Designing an antibody Fv against a gag domain protein from Smittium simulii

The target is a retrotransposon gag domain-containing protein from Smittium simulii, and the sequence here may be just one domain of it. The site is mostly helical, with adjoining loops, and mixes acidic, polar and hydrophobic side chains.

Target sequence: MNTEHLGDGTDIDKPEIWIKKFEKLAGMNKWSDQETSDVFEFLMSGRAGEWYSNKAKMVEWTSIKKEFLAQFSA

Starting Fv: VH: EVQLQQSGPELEKPGASVKISCKASGYDFTSRVMNWVKQSNGKSLEWIGNIFVSINIESYNQKFKGRATLTVDKSSSTAYMQLKSLTSEDSAVYYCARFRRRSRGIDYWGQGTTLTVSS VL: DIQMTQSPASLSASVGETVTITCRASKNIGILLAWYQQKQGKSPQLLVYNADDLAEGVPSRFSGSGSGTQFSLKINSLQPEDFGSYYCQHGFNRRPTFGGGTKLEIK

Predicted complex (target, then binder):
């Protein structure tokens, strides 16, 4: 898997498209919600990493996804 | 029970290469990030690099880029760190170390592998 | 790279005292800071993650605090087993860096 293709938070063109691609990857690999959150956390860097550094206590993927889209879709 | 069991001590000459192993047990090896850390003089801790096993993403400390290579064997749940072009400054204890979820702290460390580089 | 400045480098204290070790990051790292204890000849052990969460089995006399760039580890009522070395580490951008360490010695 190529991290540049998933985005790293320094150059997110369209966060909803990024999330769709990410969730497709998670579905193909049959990740649990915990595994999905683990990979998401690892991929966060740059501006997304700064945002996530204050959200590390979130555990549910749906909550993380909602907060990410609220932050970056405007 | 999570365990990280490292290979034994190494004695090498300057200019040689070494490959240290870290066998993981008690968890899903492929779903986690394995780090490697150098400890010099029983004090200084330096991160060498890591690998997220399931997605095969490697990151390296620039100080070790080009000299350190991180690999895994998924079938044996074993991580490897190869260090080439050894100098006496590479004499240290090397740890494999697993990231905890949701913190990027390290919740399990191997027992350490002592590398001595001397002529 | 993010620099971690840990202080003091060494500290002498008596059993029963309370001590505080500090760590400063050169950049805002949110809460992604961990603390480790290392006994001589042993691997480091996680004490605190996410700035203020105690790892499993760590006594409540240990506490972490801080966010952003300023962090502290506090050890209340020191016990004989608490002497050793302590390190902070950031986890920002999946590339951890360690502080220089604090050696805590018995007075």
């Amino acid at each position: 898997m190529n991290t540049e293709h998933l985005g790293d938070g320094t150059d997110i063109d369209k966060p909803e498209i990024w999330i769709k691609k990410f969730e497709k990857l998670a579905g193909m690999n049959k990740w649990s919600d915990q595994e999905t959150s683990d990979v998401f956390e690892f991929l966060m860097s740059g501006r997304a990493g700064e945002w996530y550094s204050n959200k590390a206590k979130m555990v549910e993927w749906t909550s993380i996804k909602k907060e990410f889209l609220a932050q970056f879709s405007a | 029970e999570v365990q990280l069991q490292q290979s034994g001590p190494e004695l090498e000459k300057p200019g040689a290469s070494v490959k240290i192993s870290c066998k993981a047990s008690g968890y899903d090896f492929t779903s986690r990030v394995m780090n490697w850390v150098k400890q010099s003089n029983g004090k200084s801790l330096e991160w060498i690099g890591n690998i997220f096993v399931s997605i095969n993403i490697e990151s390296y400390n620039q100080k070790f880029k080009g000299r350190a290579t991180l690999t895994v064997d998924k079938s044996s749940s074993t991580a490897y760190m190869q260090l080439k072009s050894l100098t006496s400054e590479d004499s240290a204890v090397y740890y494999c170390a697993r990231f905890r979820r949701r913190s990027r702290g390290i919740d399990y460390w191997g027992q350490g592998t002592t590398l001595t580089v001397s002529s | 790279d993010i620099q971690m400045t840990q202080s003091p480098a060494s500290l002498s204290a008596s059993v029963g005292e309370t001590v505080t070790i500090t760590c400063r990051a050169s950049k805002n790292i949110g809460i992604l800071l961990a603390w480790y204890q290392q006994k001589q000849g042993k691997s480091p052990q996680l004490l605190v993650y996410n700035a203020d969460d105690l790892a499993e089995g760590v006594p409540s006399r240990f506490s972490g605090s801080g966010s952003g760039t300023q962090f502290s580890l506090k050890i209340n009522s020191l016990q004989p087993e608490d002497f050793g070395s302590y390190y902070c580490q950031h986890g920002f951008n999946r590339r951890p860096t360690f502080g220089g360490g604090t050696k805590l010695e018995i007075k």

All structures and binding effects here are computed, not measured. Numbering is sequential along each chain and follows no antibody scheme. Binder residues are labelled heavy-chain or light-chain, and unlabelled residues are the target's. Each variant is built on and compared with the best design so far, called the working design.

The first variant pairs heavy-chain R101→Y with light-chain G30→A. The arginine lies against Q34 and forms a salt bridge with D38, while the glycine only grazes S53 and N54. The pair is predicted to weaken binding and is dropped. No reliable bound arrangement emerges, so contacts cannot explain the result.

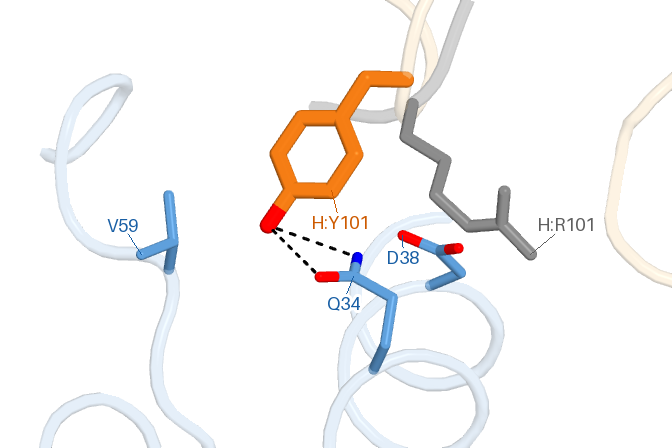
Heavy-chain R101→Y near Q34, D38 and V59, with the old side chain gray, the new one orange and target residues blue. In every panel, a dashed line is a polar contact in that particular model; only those that persist from model to model count as bonds in the text.

Light-chain D53→E lengthens an acidic side chain that forms a salt bridge with K57. Predicted binding is essentially unchanged, and the aspartate stays. Glutamate keeps the bridge and adds some packing on K57, suggesting that either length can reach this flexible lysine.

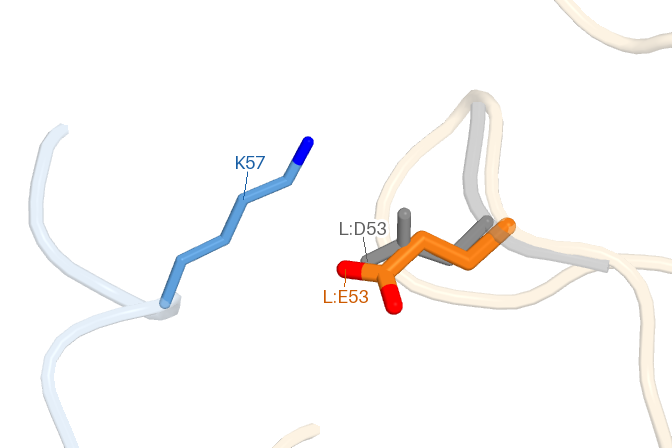
Light-chain D53→E beside target K57.

Next come heavy-chain R104→V and light-chain F92→Y. The arginine rests on E41 and hydrogen bonds to its backbone, and the phenylalanine covers G49, E50 and S53. This is about an equal predicted binder, so neither substitution is kept. The Fv shifts: valine makes no lasting contact, tyrosine settles against G46 with a backbone-to-backbone hydrogen bond, heavy-chain I57 reaches M1, and light-chain R94 stops packing against F42. The gains and losses may cancel.

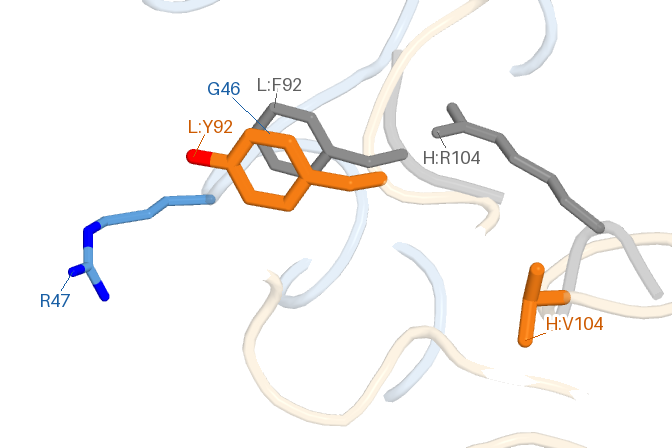
Light-chain F92→Y and heavy-chain R104→V with target G46 and R47, the old binder overlaid on the new pose.

Heavy-chain R102→H changes a CDR-H3 residue that hydrogen bonds to the M58 backbone and, through its own backbone, to E41. The substitution is predicted to strengthen binding and joins the working design. Histidine hydrogen bonds to E41 and sits against V59, while neighboring heavy-chain R101 gains a hydrogen bond to Q34. A more compact polar side chain seems to fit here better than arginine.

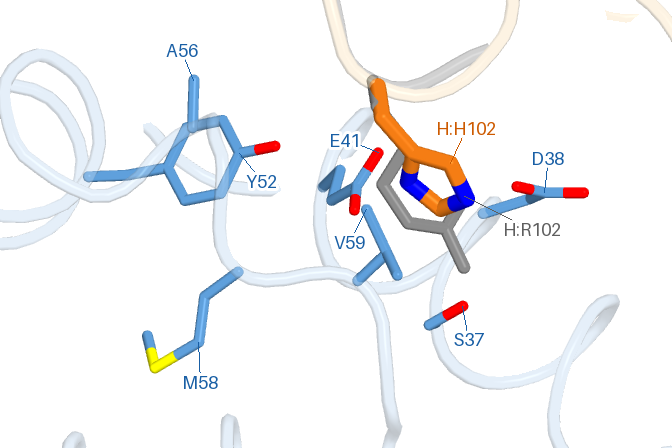
Heavy-chain R102→H among target E41, M58 and V59.

Heavy-chain V33→T alters a CDR-H1 residue packed against F42. The result is a poorer predicted binder, so valine stays. Threonine hardly meets the ring, and light-chain I31 loses contact with A56. Since valine and threonine are similar in shape, the likely problem is a hydroxyl replacing a methyl beside a hydrophobic surface.

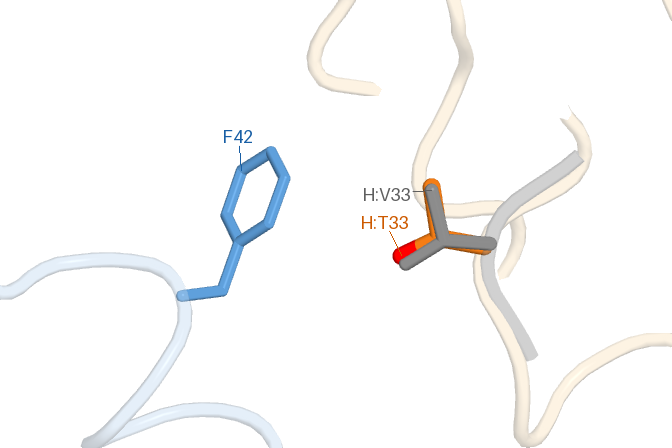
Heavy-chain V33→T beside target F42.

Another variant combines heavy-chain R101→Y, light-chain L32→I and light-chain F92→T. The arginine bonds to Q34 and D38, the leucine touches S53, and the phenylalanine lies on E50 and S53. Predicted binding weakens, and all are discarded. Tyrosine retains only packing on Q34, isoleucine adds A56, and threonine merely brushes E41, while nearby hydrogen bonds rearrange. Losing the D38 salt bridge or the aromatic packing could be responsible.

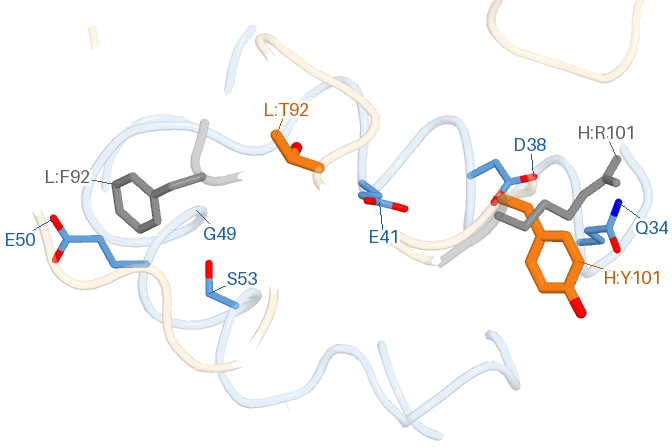
Heavy-chain R101→Y and light-chain F92→T with target Q34, D38, E50 and S53.

Light-chain I31→F replaces a CDR-L1 residue that nestles against A56 and K57 and makes a backbone-to-backbone hydrogen bond with S53. It is predicted to weaken binding, and isoleucine is retained. Phenylalanine only skims S53 and N54, and heavy-chain R101 loses its hydrogen bond to Q34. The ring probably cannot fit where isoleucine does while the backbones stay paired.

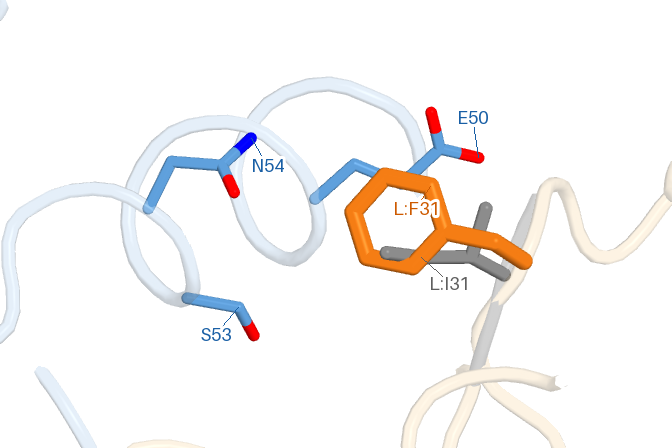
Light-chain I31→F near target E50, S53 and N54, the old binder overlaid on the new pose.

The heavy-chain substitutions F52→H, F99→R and H102→N come together. Beforehand, position 52 touches D38, V39 and F42, position 99 has no stable contact, and position 102 engages E41 and V59. This is a better predicted binder and becomes the working design. The new histidine keeps V39 and F42, and the arginine forms a salt bridge with D38 while lying against F42. Asparagine hydrogen bonds to S37, packs against D38 and V59, and bonds to D38 through its own backbone.

Elsewhere, heavy-chain R104 gains a hydrogen bond to the M44 backbone. Heavy-chain I55 leaves V39, and the hydrogen bonds from heavy-chain R101 to Q34 and from light-chain R94 to the F42 backbone disappear. Giving acidic D38 a new positive partner plausibly helps, but no single substitution can take the credit.

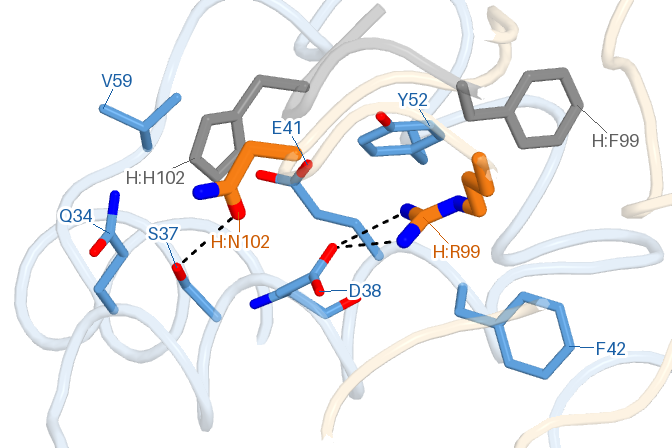
Heavy-chain H102→N and heavy-chain F99→R among target S37, D38, F42 and V59.

Heavy-chain I57→V is tried with light-chain P96→L. The isoleucine at this stage touches T3, and the proline has no persistent target contact. Together they are predicted to strengthen binding, and both are carried forward. Valine keeps T3 and also meets F42 and L43, whereas leucine makes no stable contact either. The smaller valine may let CDR-H2 settle onto the hydrophobic patch, though the leucine could contribute indirectly.

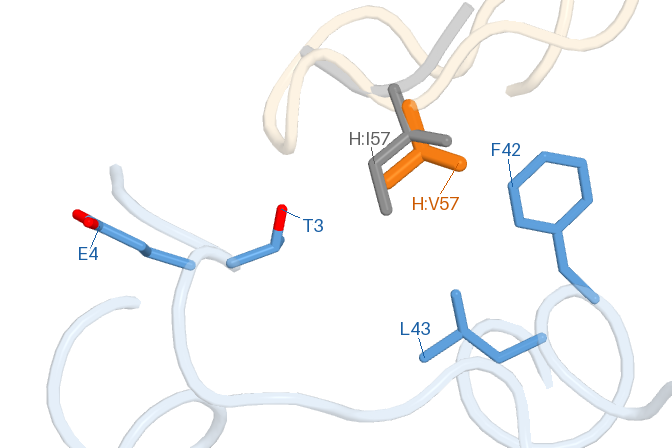
Heavy-chain I57→V near target T3, F42 and L43.

Heavy-chain N102→F replaces the asparagine that engages S37, D38 and V59. It gives a poorer predicted binder and is not kept. Phenylalanine spreads over Q34, S37, D38 and V59 and preserves the backbone bond to D38, but cannot hydrogen bond to S37. Broader packing apparently does not make up for that polar contact.

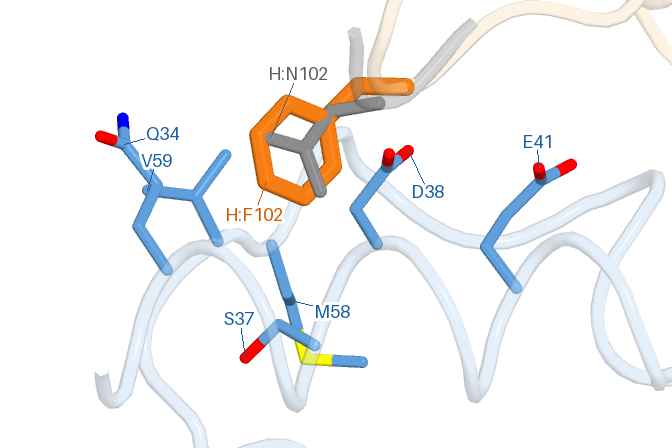
Heavy-chain N102→F among target Q34, S37, D38 and V59.

The next variant carries heavy-chain V57→L, heavy-chain N102→R and light-chain I31→K. Valine sits on T3, F42 and L43, asparagine on S37, D38 and V59, and isoleucine on S53, A56 and K57. The combination is predicted to weaken binding greatly and is rejected. Arginine trades the S37 hydrogen bond for bonds to Y52 and the A56 and M58 backbones, but leucine and lysine scarcely reach the target. Light-chain D52 and light-chain D53 lose their salt bridges to K57, and light-chain F92 leaves S53. The new lysine may repel K57 and unseat this edge, although its effect is not isolated.

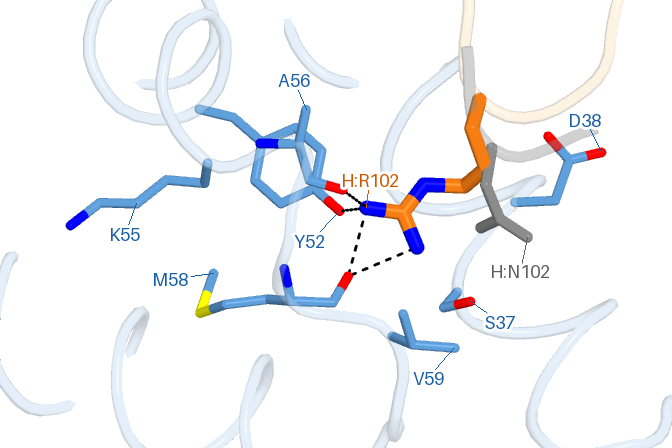
Heavy-chain N102→R with target S37, D38, Y52, A56 and M58.

Heavy-chain R101→T and heavy-chain N102→Y are combined with light-chain G30→T. The arginine lies along Q34 and D38, the asparagine bonds to S37 and D38, and the glycine grazes S53 and N54. This is a far poorer predicted binder, so the working design stands. The heavy-chain threonine touches only D38, and tyrosine rests on Q34 and V59 without asparagine's hydrogen bonds. Heavy-chain R99 leaves F42, and heavy-chain R104 swaps the E41 and M44 backbones for that of A56. The light-chain threonine gains N54 and a bond to the S53 backbone, but the disturbance to CDR-H3 appears to outweigh this.

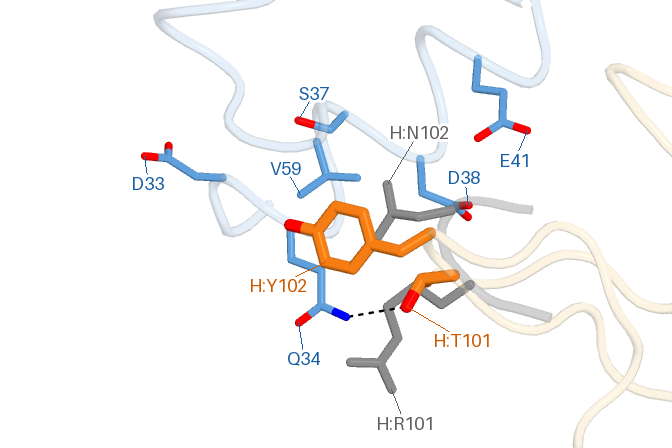
Heavy-chain N102→Y and heavy-chain R101→T near target Q34, S37, D38 and V59.

Heavy-chain N102→T and light-chain I31→L change the asparagine at S37, D38 and V59 and the isoleucine at S53, A56 and K57. Binding is predicted to weaken, and neither is adopted. Both keep their backbone hydrogen bonds, but threonine loses V59 and the bond to S37, and leucine loses A56. Side-chain shape probably matters at one or both positions, even when the chemistry is similar.

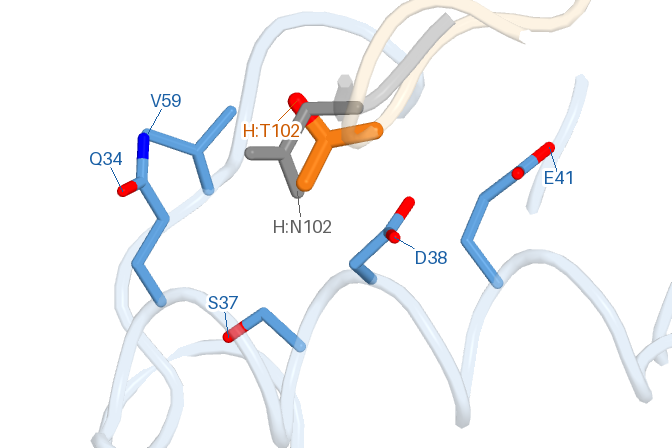
Heavy-chain N102→T near target S37, D38 and V59.

Heavy-chain N102→K is accompanied by light-chain N93→K and light-chain R94→L. The heavy-chain asparagine bonds to S37 and D38, the light-chain asparagine touches S45 and bonds to the G46 backbone, and the arginine lies on F42 and L43. Predicted binding weakens sharply, and the variant is set aside. The heavy-chain lysine touches only V59, the light-chain lysine forms a salt bridge with E50, and leucine meets E41 and F42. Meanwhile heavy-chain R99 loses its bridge to D38, heavy-chain R104 its bond to M44, and light-chain I31 its bond to S53. The new charge pair seems poor compensation for such widespread losses.

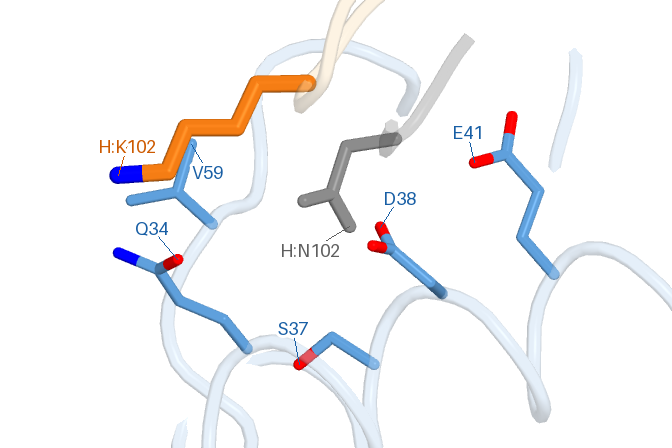
Heavy-chain N102→K near target S37, D38, E41 and V59.

Heavy-chain S103→K and light-chain F92→Q replace a serine that just brushes E41 and the ring covering E50 and S53. The variant is a much poorer predicted binder and is dropped. Lysine bonds to E41 through its own backbone without forming a salt bridge, and glutamine hardly reaches G49 and E50. Heavy-chain R104 loses its bond to M44, and light-chain R94 leaves L43. Removing the aromatic ring is a plausible cause, though the lysine may share the blame.

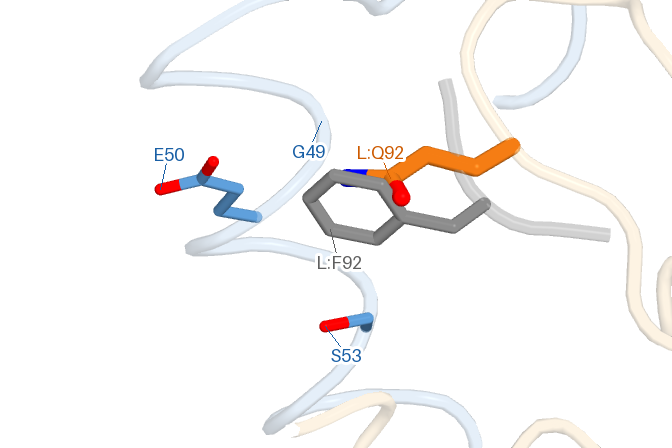
Light-chain F92→Q beside target G49, E50 and S53.

Heavy-chain R99→A and heavy-chain R104→L are tried with light-chain G30→F. The first arginine engages D38 and F42, the second bonds to the E41 and M44 backbones, and the glycine skims S53 and N54. These substitutions are predicted to weaken binding severely, and none is kept. The complex cannot be placed with confidence, so new contacts are unknown. Alanine and leucine cannot supply the arginines' polar interactions, and phenylalanine may crowd CDR-L1, but both explanations are conjecture.

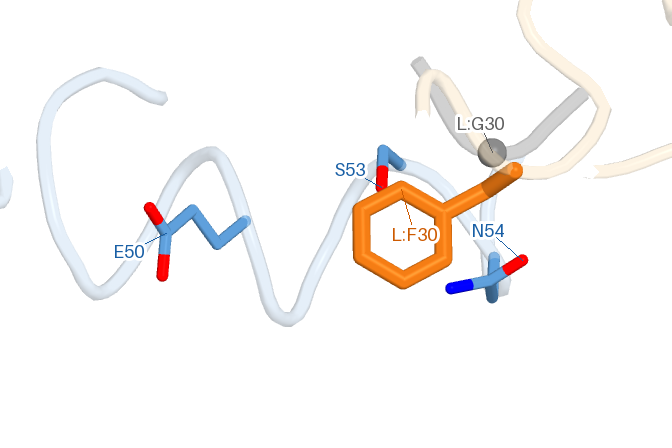
Light-chain G30→F near target E50, S53 and N54, the variant overlaid on the working design's pose.

The best design overall carries the heavy-chain substitutions F52→H, I57→V, F99→R and R102→N (by way of histidine), plus light-chain P96→L. It is a far better predicted binder than the starting Fv, and its interface is modelled with confidence.

Final Fv: VH: EVQLQQSGPELEKPGASVKISCKASGYDFTSRVMNWVKQSNGKSLEWIGNIHVSINVESYNQKFKGRATLTVDKSSSTAYMQLKSLTSEDSAVYYCARRRRNSRGIDYWGQGTTLTVSS VL: DIQMTQSPASLSASVGETVTITCRASKNIGILLAWYQQKQGKSPQLLVYNADDLAEGVPSRFSGSGSGTQFSLKINSLQPEDFGSYYCQHGFNRRLTFGGGTKLEIK

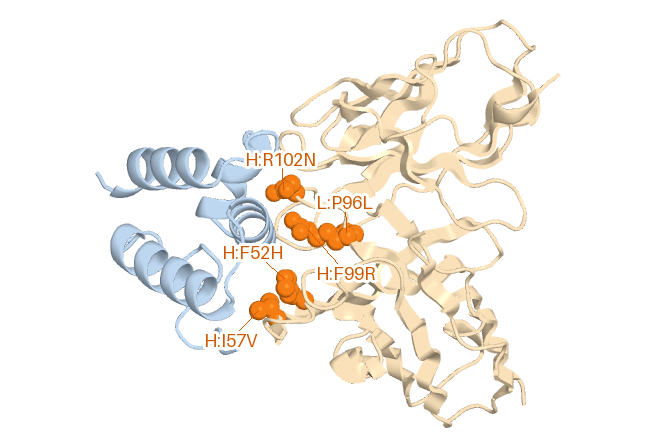
The whole final complex, with the target pale blue, the binder pale orange and side chains that differ from the start as orange spheres.

The predictions favor a binder that packs closely around F42 and meets the neighboring S37, D38 and E41 with polar groups. On the heavy chain, that means valines at 33 and 57 and a ring at 52 around F42, arginine at 99 for D38, and arginine at 101 along Q34 and D38. Heavy-chain position 102 does best with a compact side chain that achieves a hydrogen bond, as asparagine does with S37. Heavy-chain R104 holds the target backbone, although one variant replaces it at no net predicted cost. On the light chain, the predictions favor isoleucine at 31, acidic residues at 52 and 53 for K57, and an aromatic ring at 92.

They argue against a hydroxyl at heavy-chain 33, and against phenylalanine at light-chain 31 or heavy-chain 102. Less certainly, because those substitutions come in groups, they disfavor other large side chains at heavy-chain 102, removing the heavy-chain arginines at 99 or 101, and adding lysines simply because the site has acidic residues.